The binder covered a mixed surface on a DUF4258 domain-containing protein from Betaproteobacteria: a patch of β-strands, the loops around it, the acidic tail of the chain and a neighboring stretch of helix rich in basic residues. All structures and outcomes here come from a computational model and have not been verified by experiment.

The target sequence: MAQIPIPFQLSGPMALRLIREIAQDSSRVIVTTHARKRMRERRISLPQVLNCLVKGQIAEGPAQDVHGNWVCTLRWRDAGDFLRVAVALKHDVTTGHKVIVITVMYED

The starting design, an 84-residue minibinder: RSRARKLTRRELRRFRRIARRHVRRLLRRQYGGASDATIDAMTTDTMGRLSASIRHLLSVAAAGGLSLAQIQRELLDYLDDAVQ

Predicted structure:
């Protein structure tokens, strides 16, 4: 995928395509300290998170913050339970586009 | 106690107020020499920068069936990480 800036307008289908493309390379998926704590606490593995990013559907968003970053939540059925992963899309002119994992949780 | 749910507008406003107060406290600790006006401006900017992330974090926690007290605890933990 080209290393182009994330568009000013971002549709759900377009966000999903971009997230799926980025998540093919796990080095472009950055897990925050908060998200890592939740993953340990909730026994959610990085492969499960990556599967949600690659195979999931948009559950909420995308929504843009004041700095132009886009945030959405993906949802994926993992063996009978739905996993939700909230992510931000970040662009970096030096290192390319990244997906930042904000938090993760199984639906109740 | 709680099952999966959506937060009401009133609950969201309350969490945003809680978040703003916590962000202000974190920034004041980090920038102890700054004026009140400077801290308030930094707080407003930070809240704007984190607004979408906070909304989605709250929504995920609520979908996971956390109580309002548990959601608050998770929000504050996220802010401790995000503002550092």
């Amino acid at each position: 995928m080209a290393q182009i800036p994330i568009p000013f307008q971002l549709s759900g289908p377009m966000a999903l395509r971009l997230i799926r493309e980025i998540a093919q390379d796990s080095s472009r998926v950055i897990v925050t300290t908060h998200a890592r704590k939740r993953m340990r606490e909730r026994r959610i593995s990085l492969p499960q998170v990556l599967n949600c990013l690659v195979k999931g559907q948009i559950a909420e968003g995308p929504a843009q913050d004041v700095h132009g970053n886009w945030v959405c939540t993906l949802r994926w059925r993992d063996a009978g339970d739905f996993l939700r992963v909230a992510v931000a899309l970040k662009h970096d002119v030096t290192t390319g586009h990244k997906v930042i994992v904000i938090t993760v949780m199984y639906e109740d | 106690r709680s099952r999966a749910r959506k937060l009401t507008r009133r609950e969201l406003r309350r969490f945003r107020r809680i978040a703003r107060r916590h962000v202000r406290r974190l920034l004041r600790r980090q920038y102890g020499g700054a004026s009140d006006a400077t801290i308030d401006a930094m707080t407003t900017d930070t809240m704007g920068r984190l607004s979408a992330s906070i909304r989605h974090l709250l929504s995920v926690a609520a979908a996971g069936g956390l109580s309002l007290a548990q959601i608050q605890r998770e929000l504050l933990d996220y802010l401790d990480d995000a503002v550092q």

The binder's second helix lay across the target's strands, from Glu60 and Val71 to Ile102 and Thr103, while its third helix faced the target's His34, Lys37, Arg38 and Arg42. Each mutant was made from, and compared with, the best design so far, called the working design.

## Mutant 1

A4K+Y78Q was predicted to diminish binding sharply. Binder Ala4 had rested against the target's Asp108, and Tyr78 against its His34 and Ile102. The mutant could not be placed reliably on the target. Losing the aromatic ring may have mattered, but the two replacements could not be separated.

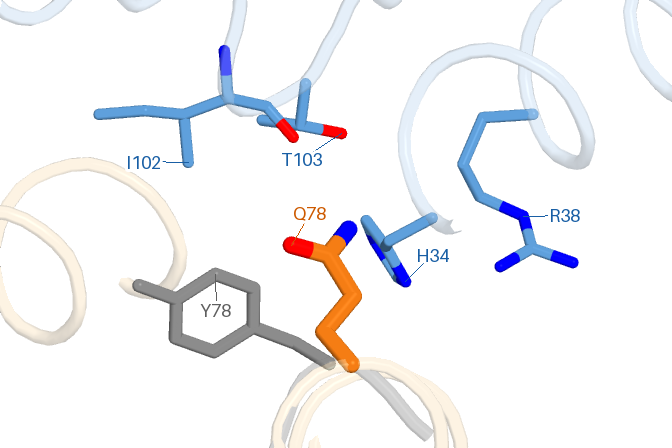
Y78Q overlaid on the earlier pose near His34 and Ile102, with the old side chain gray, the new one orange and target residues blue. These views use one predicted model apiece and draw its polar contacts as dashes; some don't hold up in repeat predictions, and the text doesn't count them.

## Mutant 2

D77N was computed to be strongly unfavorable. On the binder's third helix, Asp77 had hydrogen-bonded to the target's His34 and formed salt bridges with Lys37 and Arg38. Asparagine keeps the size but removes the charge, and no dependable complex emerged, suggesting that this basic patch needed the carboxylate.

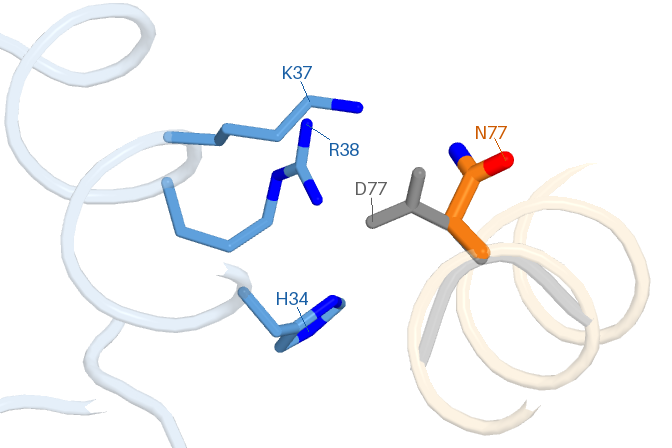
D77N overlaid on the earlier pose beside the target's His34, Lys37 and Arg38.

## Mutant 3

With D45L+G64T, predicted binding diminished greatly. At opposite ends of the second helix, Asp45 had only grazed the target's His67, and Gly64 its tail from Met105 to Asp108. Such faint contacts did not explain why the binder's position became uncertain.

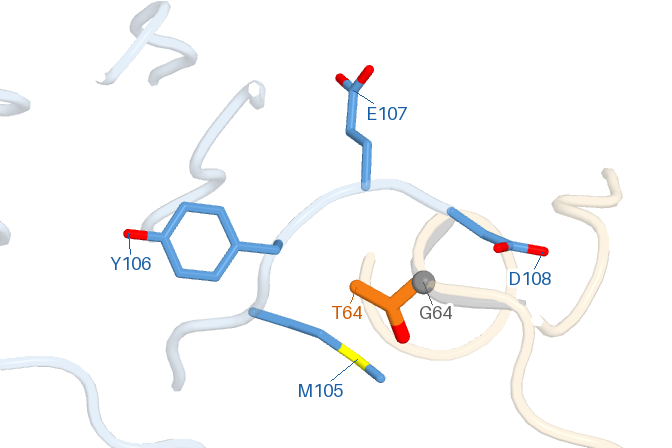
G64T overlaid on the earlier pose near target residues Met105 to Asp108.

## Mutant 4

A4F+E74Y was computed to be highly unfavorable. Glu74, on the third helix, had formed a salt bridge with the target's Arg42 and a hydrogen bond with Thr103, while lying against His34 and Arg38. No reliable complex was found. An uncharged ring plausibly suited this basic site poorly, although phenylalanine near the target's Asp108 could also have contributed.

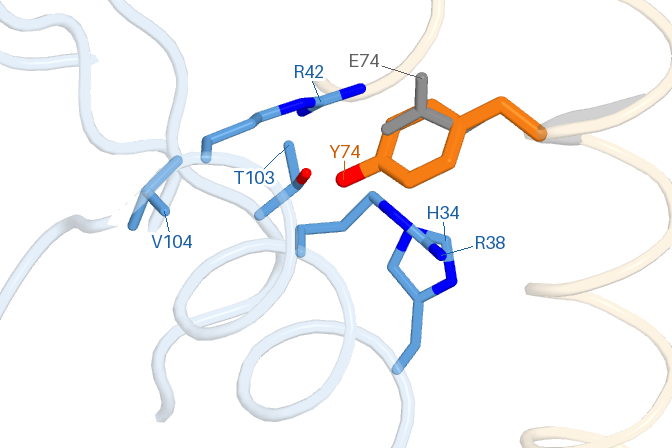
E74Y overlaid on the earlier pose among the target's His34, Arg38, Arg42 and Thr103.

## Mutant 5

S53F+L57M+E74W was predicted to diminish binding severely. On the second helix, Ser53 had skimmed the target's Val71 and Ile102, and Leu57 had nestled against His34, Ile102 and Thr103. The mutant had no well-defined placement. Crowding and the loss of Glu74's charge were both plausible causes, and the starting design remained the working design.

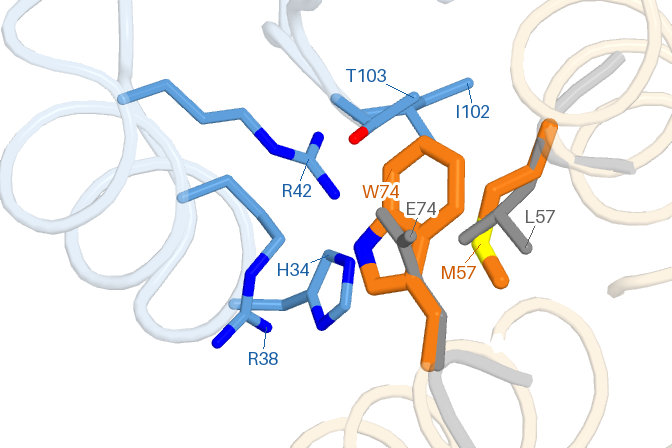
E74W and L57M overlaid on the earlier pose near the target's His34, Arg42 and Ile102.

## Mutant 6

A61V was predicted to boost binding. Late in the second helix, Ala61 had scarcely reached the target's Met105, whereas valine pressed against it, probably adding useful nonpolar contact. Binder Arg1 also gained a salt bridge to Asp108 and Glu74 a hydrogen bond to His34, although Ala52 and Leu57 lost some packing. This became the working design.

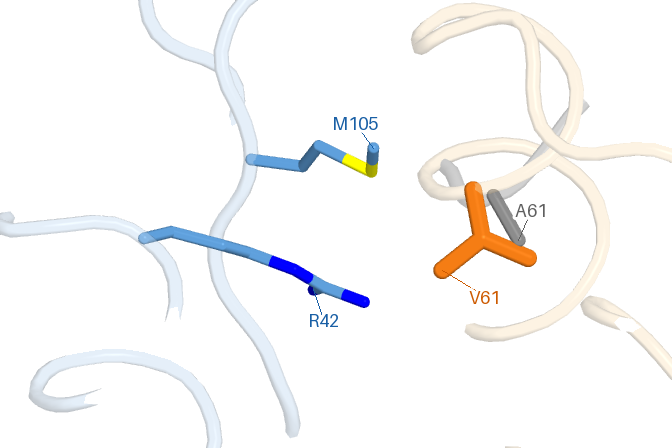
A61V beside the target's Arg42 and Met105.

## Mutant 7

S53T+L57V+Y78F left predicted binding essentially unchanged. Thr53 settled against the target's Ile102 as the shorter Val57 withdrew from Ile102 and Thr103. Phe78 kept its ring against His34 but lost the backbone hydrogen bond and the Ile102 contact. Gains and losses may have canceled, and the tyrosine hydroxyl seemed dispensable in this combination. The replacements were not kept.

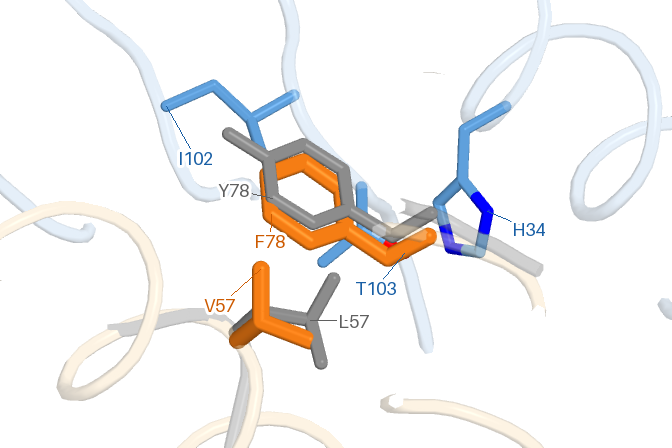
Y78F and L57V near the target's His34, Ile102 and Thr103.

## Mutant 8

V61N+E74D was computed to be favorable. Asn61 traded valine's contact with the target's Met105 for a hydrogen bond to Arg42. The shorter Asp74 gave up Thr103 but kept its bonds to His34 and Arg42 and added a salt bridge to Arg38. Binder Asp81 paired with Lys37 while leaving His34, and Leu57 slipped off Ile102. A better match to the basic patch probably explained the gain, though neither replacement could be credited alone. Both entered the working design.

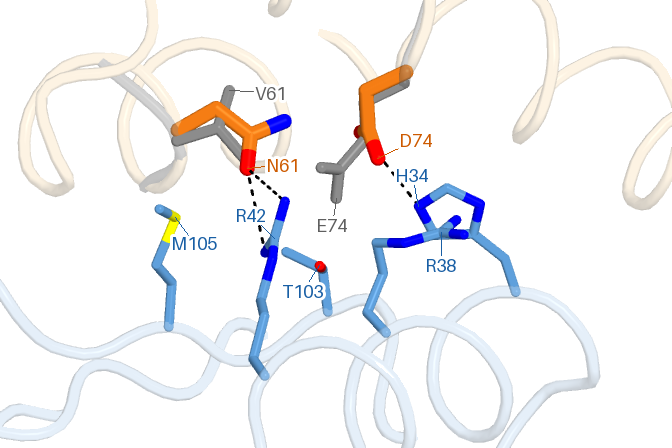
E74D and V61N with the target's His34, Arg38, Arg42 and Met105.

## Mutant 9

For A4P+A52V+S53A, the model predicted a boost in binding. Midway along the second helix, Ala52 had been resting only on the target's Val71, and valine reached its Ala63 and Asp65 as well. Pro4 lay against Glu107 instead of Asp108, while Ala53, like the serine, only brushed Val71 and Ile102. Fuller packing at position 52 was a plausible but unisolated cause. All three replacements were carried forward.

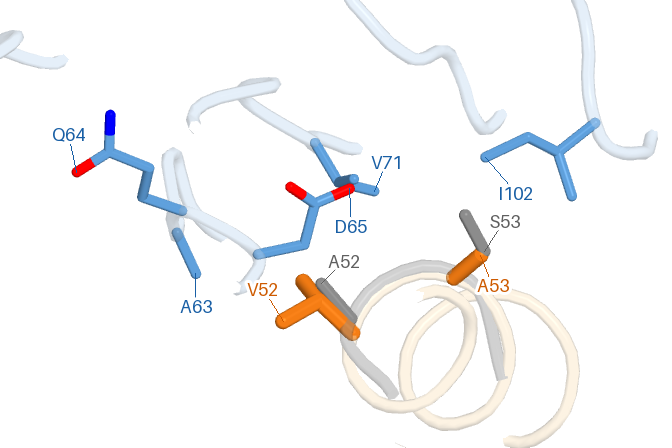
A52V and S53A near the target's Ala63, Asp65, Val71 and Ile102.

## Mutant 10

D45E was computed to be neutral. The longer side chain turned a glancing contact with the target's His67 into a hydrogen bond, but such a bond at the interface's edge may be worth little in competition with water. Asp45 stayed.

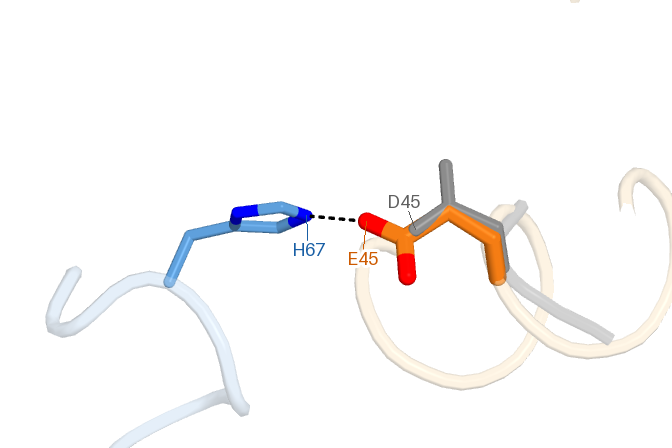
D45E beside the target's His67.

## Mutant 11

G48V+R49S+Y78S was predicted to diminish binding drastically. On the second helix, Gly48 had sat just within reach of the target's Asp65 and Val66, and Arg49 had leaned on His67. The mutant's placement was unreliable. As in mutant 1, the binder's ring against His34 was gone, but again other replacements clouded the cause.

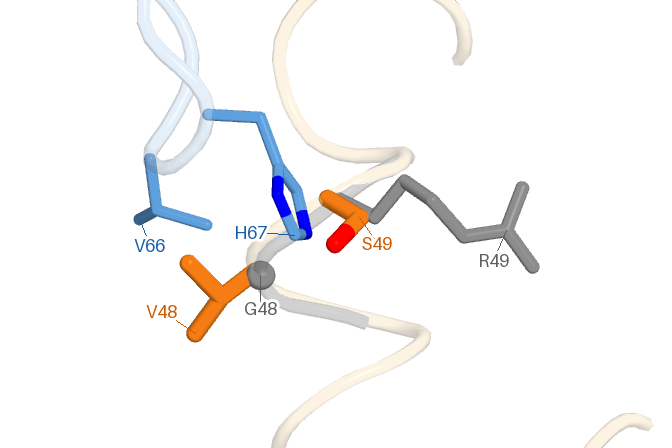
R49S and G48V overlaid on the earlier pose near the target's Val66 and His67.

## Mutant 12

Predicted binding hardly moved with R55L+V60A, both on the second helix. Leucine gave up Arg55's salt bridge to the target's Glu60, and alanine retained only a trace of Val60's packing against Arg84, Thr103 and Met105. These contacts were apparently less important than they looked. The working design was unchanged.

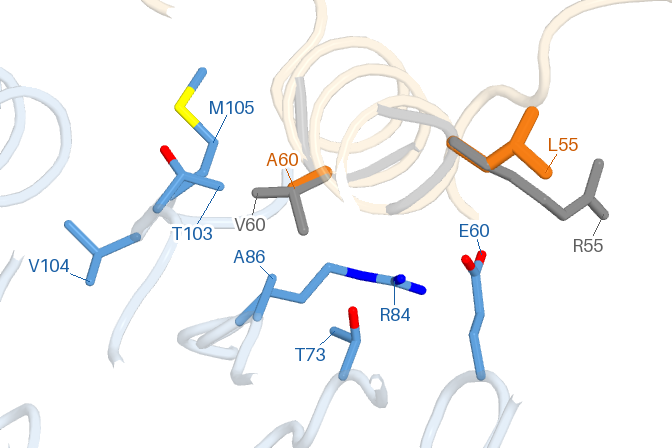
V60A and R55L near the target's Glu60, Arg84, Thr103 and Met105.

## Mutant 13

L57K+A63L+D77M was computed to be very unfavorable. Binder Ala63 had tucked against the target's Arg84 and shared a backbone hydrogen bond with Asp108, and Leu57 had rested on Thr103. No trustworthy complex formed in the model. Methionine removed the same charge as D77N, which might have sufficed by itself.

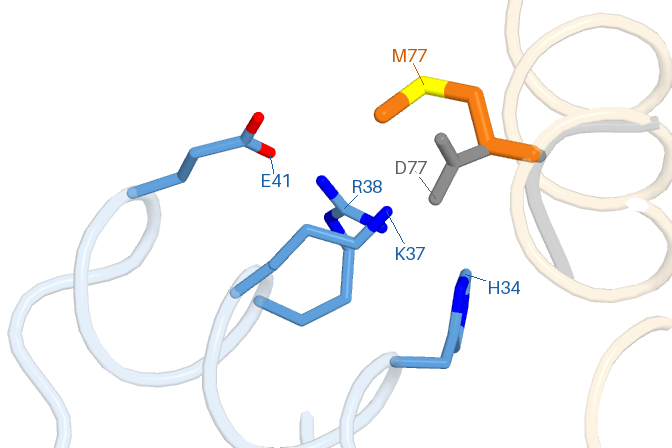
D77M overlaid on the earlier pose beside the target's His34, Lys37 and Arg38.

## Mutant 14

D45R+V52Y+H56W was predicted to diminish binding markedly. At the center of the second helix, tryptophan spread over the target's Glu60, Gly61 and Val71 to Thr73, exchanging His56's hydrogen bond to Thr73 for one to the Val71 backbone. Tyr52 contacted Gln64 instead of Asp65, and Arg45 stayed marginal near His67. Binder Arg55 lost its salt bridge to Glu60. The large rings may have fitted the strands less well despite their broad contact.

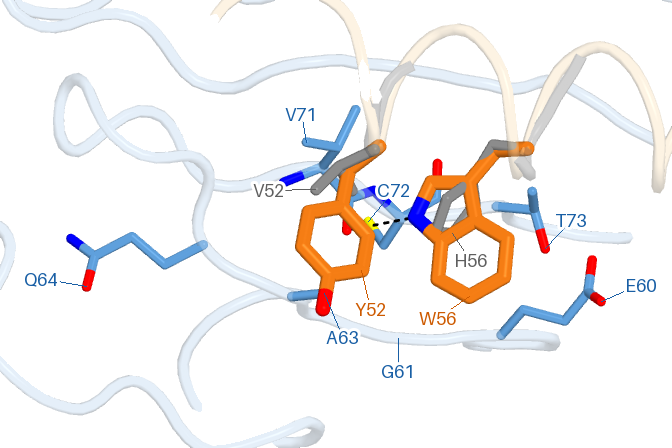
H56W and V52Y against the target's Glu60, Gln64, Val71 and Thr73.

## Mutant 15

On its own, L57K was computed to be strongly unfavorable. Leu57 had rested against the target's Thr103, close to Ile102 and His34, and with lysine the binder could no longer be positioned with confidence. Since valine had been tolerated in mutant 7, the likely problem was a long, positively charged side chain in a sheltered spot next to the basic patch.

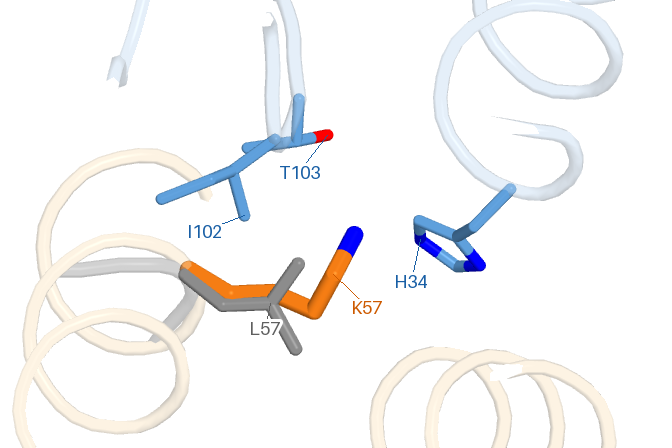
L57K overlaid on the earlier pose near the target's His34, Ile102 and Thr103.

## Mutant 16

R1Y made no appreciable difference to predicted binding. Neither residue at the binder's N-terminus held a persistent contact with the target, the salt bridge seen in mutant 6 having already disappeared. Arg1 was retained.

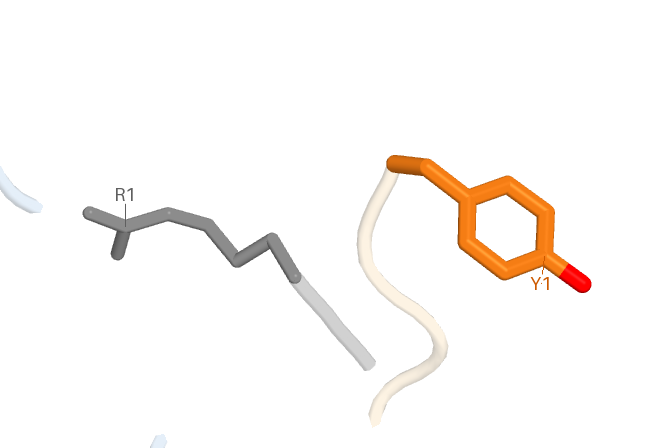
R1Y with the old binder overlaid on the new pose and no target residue near enough to draw.

## Mutant 17

G65E was predicted to diminish binding. In the loop after the second helix, Gly65 had made only slight contact with the target's Asp108, whereas glutamate lay directly against it. Repulsion between like charges, or the loss of glycine's backbone freedom, could explain the cost. The glycine stayed.

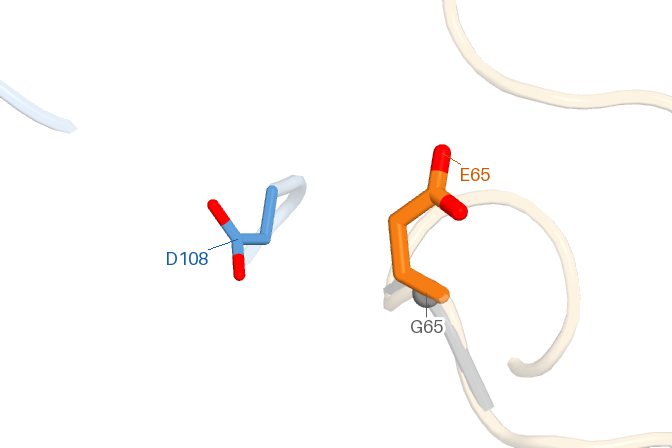
G65E beside the target's Asp108.

## Mutant 18

L57M+N61R was computed to be deeply unfavorable and gave no credible placement. Asn61 had hydrogen-bonded to the target's Arg42, which an arginine would probably repel. Methionine in place of Leu57, against Thr103, had also been present in mutant 5 and could not be ruled out as a cause.

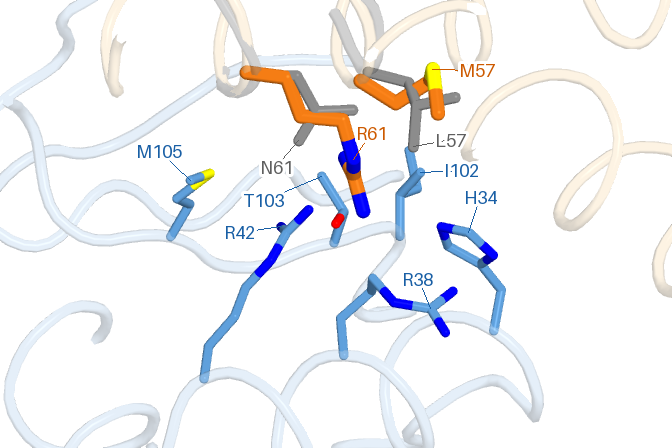
N61R and L57M overlaid on the earlier pose near the target's Arg42 and Thr103.

## What the target wants

The best design was mutant 9, which differed from the start by A4P+A52V+S53A+A61N+E74D. It was predicted to bind far better than the starting design, with a confidently modelled interface.

Its sequence: RSRPRKLTRRELRRFRRIARRHVRRLLRRQYGGASDATIDAMTTDTMGRLSVAIRHLLSVNAAGGLSLAQIQRDLLDYLDDAVQ

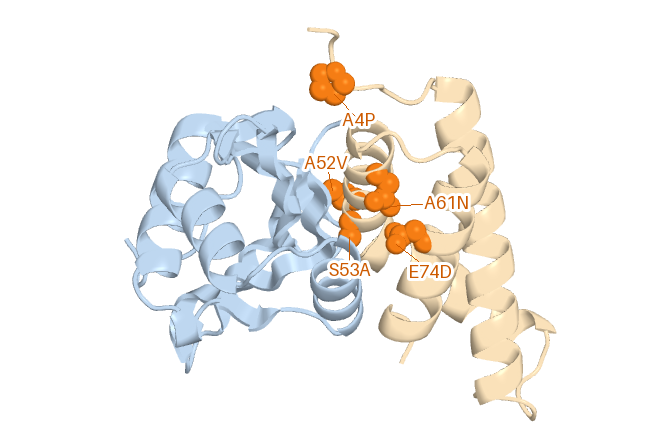
The final complex, with the target pale blue, the binder pale orange and side chains that differ from the start as orange spheres.

Above all, the predictions favored acidic side chains facing the target's His34, Lys37, Arg38 and Arg42. Binder Asp77 was the clearest case, since even asparagine could not substitute. Asp74 and Asp81 extended that network, and Asn61 met Arg42, although valine there had also improved on alanine. An aromatic ring at position 78 appeared to suit His34, on evidence from combined replacements only.

Over the target's strands, the predictions favored moderate sizes: valine at binder position 52, a small residue at 53, histidine at 56 and a branched nonpolar residue at 57. Binder positions 1, 55 and 60 tolerated the changes tried, and a hydrogen bond from position 45 added nothing. The predictions argued against removing the charge at 77, lysine at 57 and glutamate at 65 beside the target's acidic tail. Less certainly, they also argued against arginine at 61 and large rings at 52, 53, 56 or 74.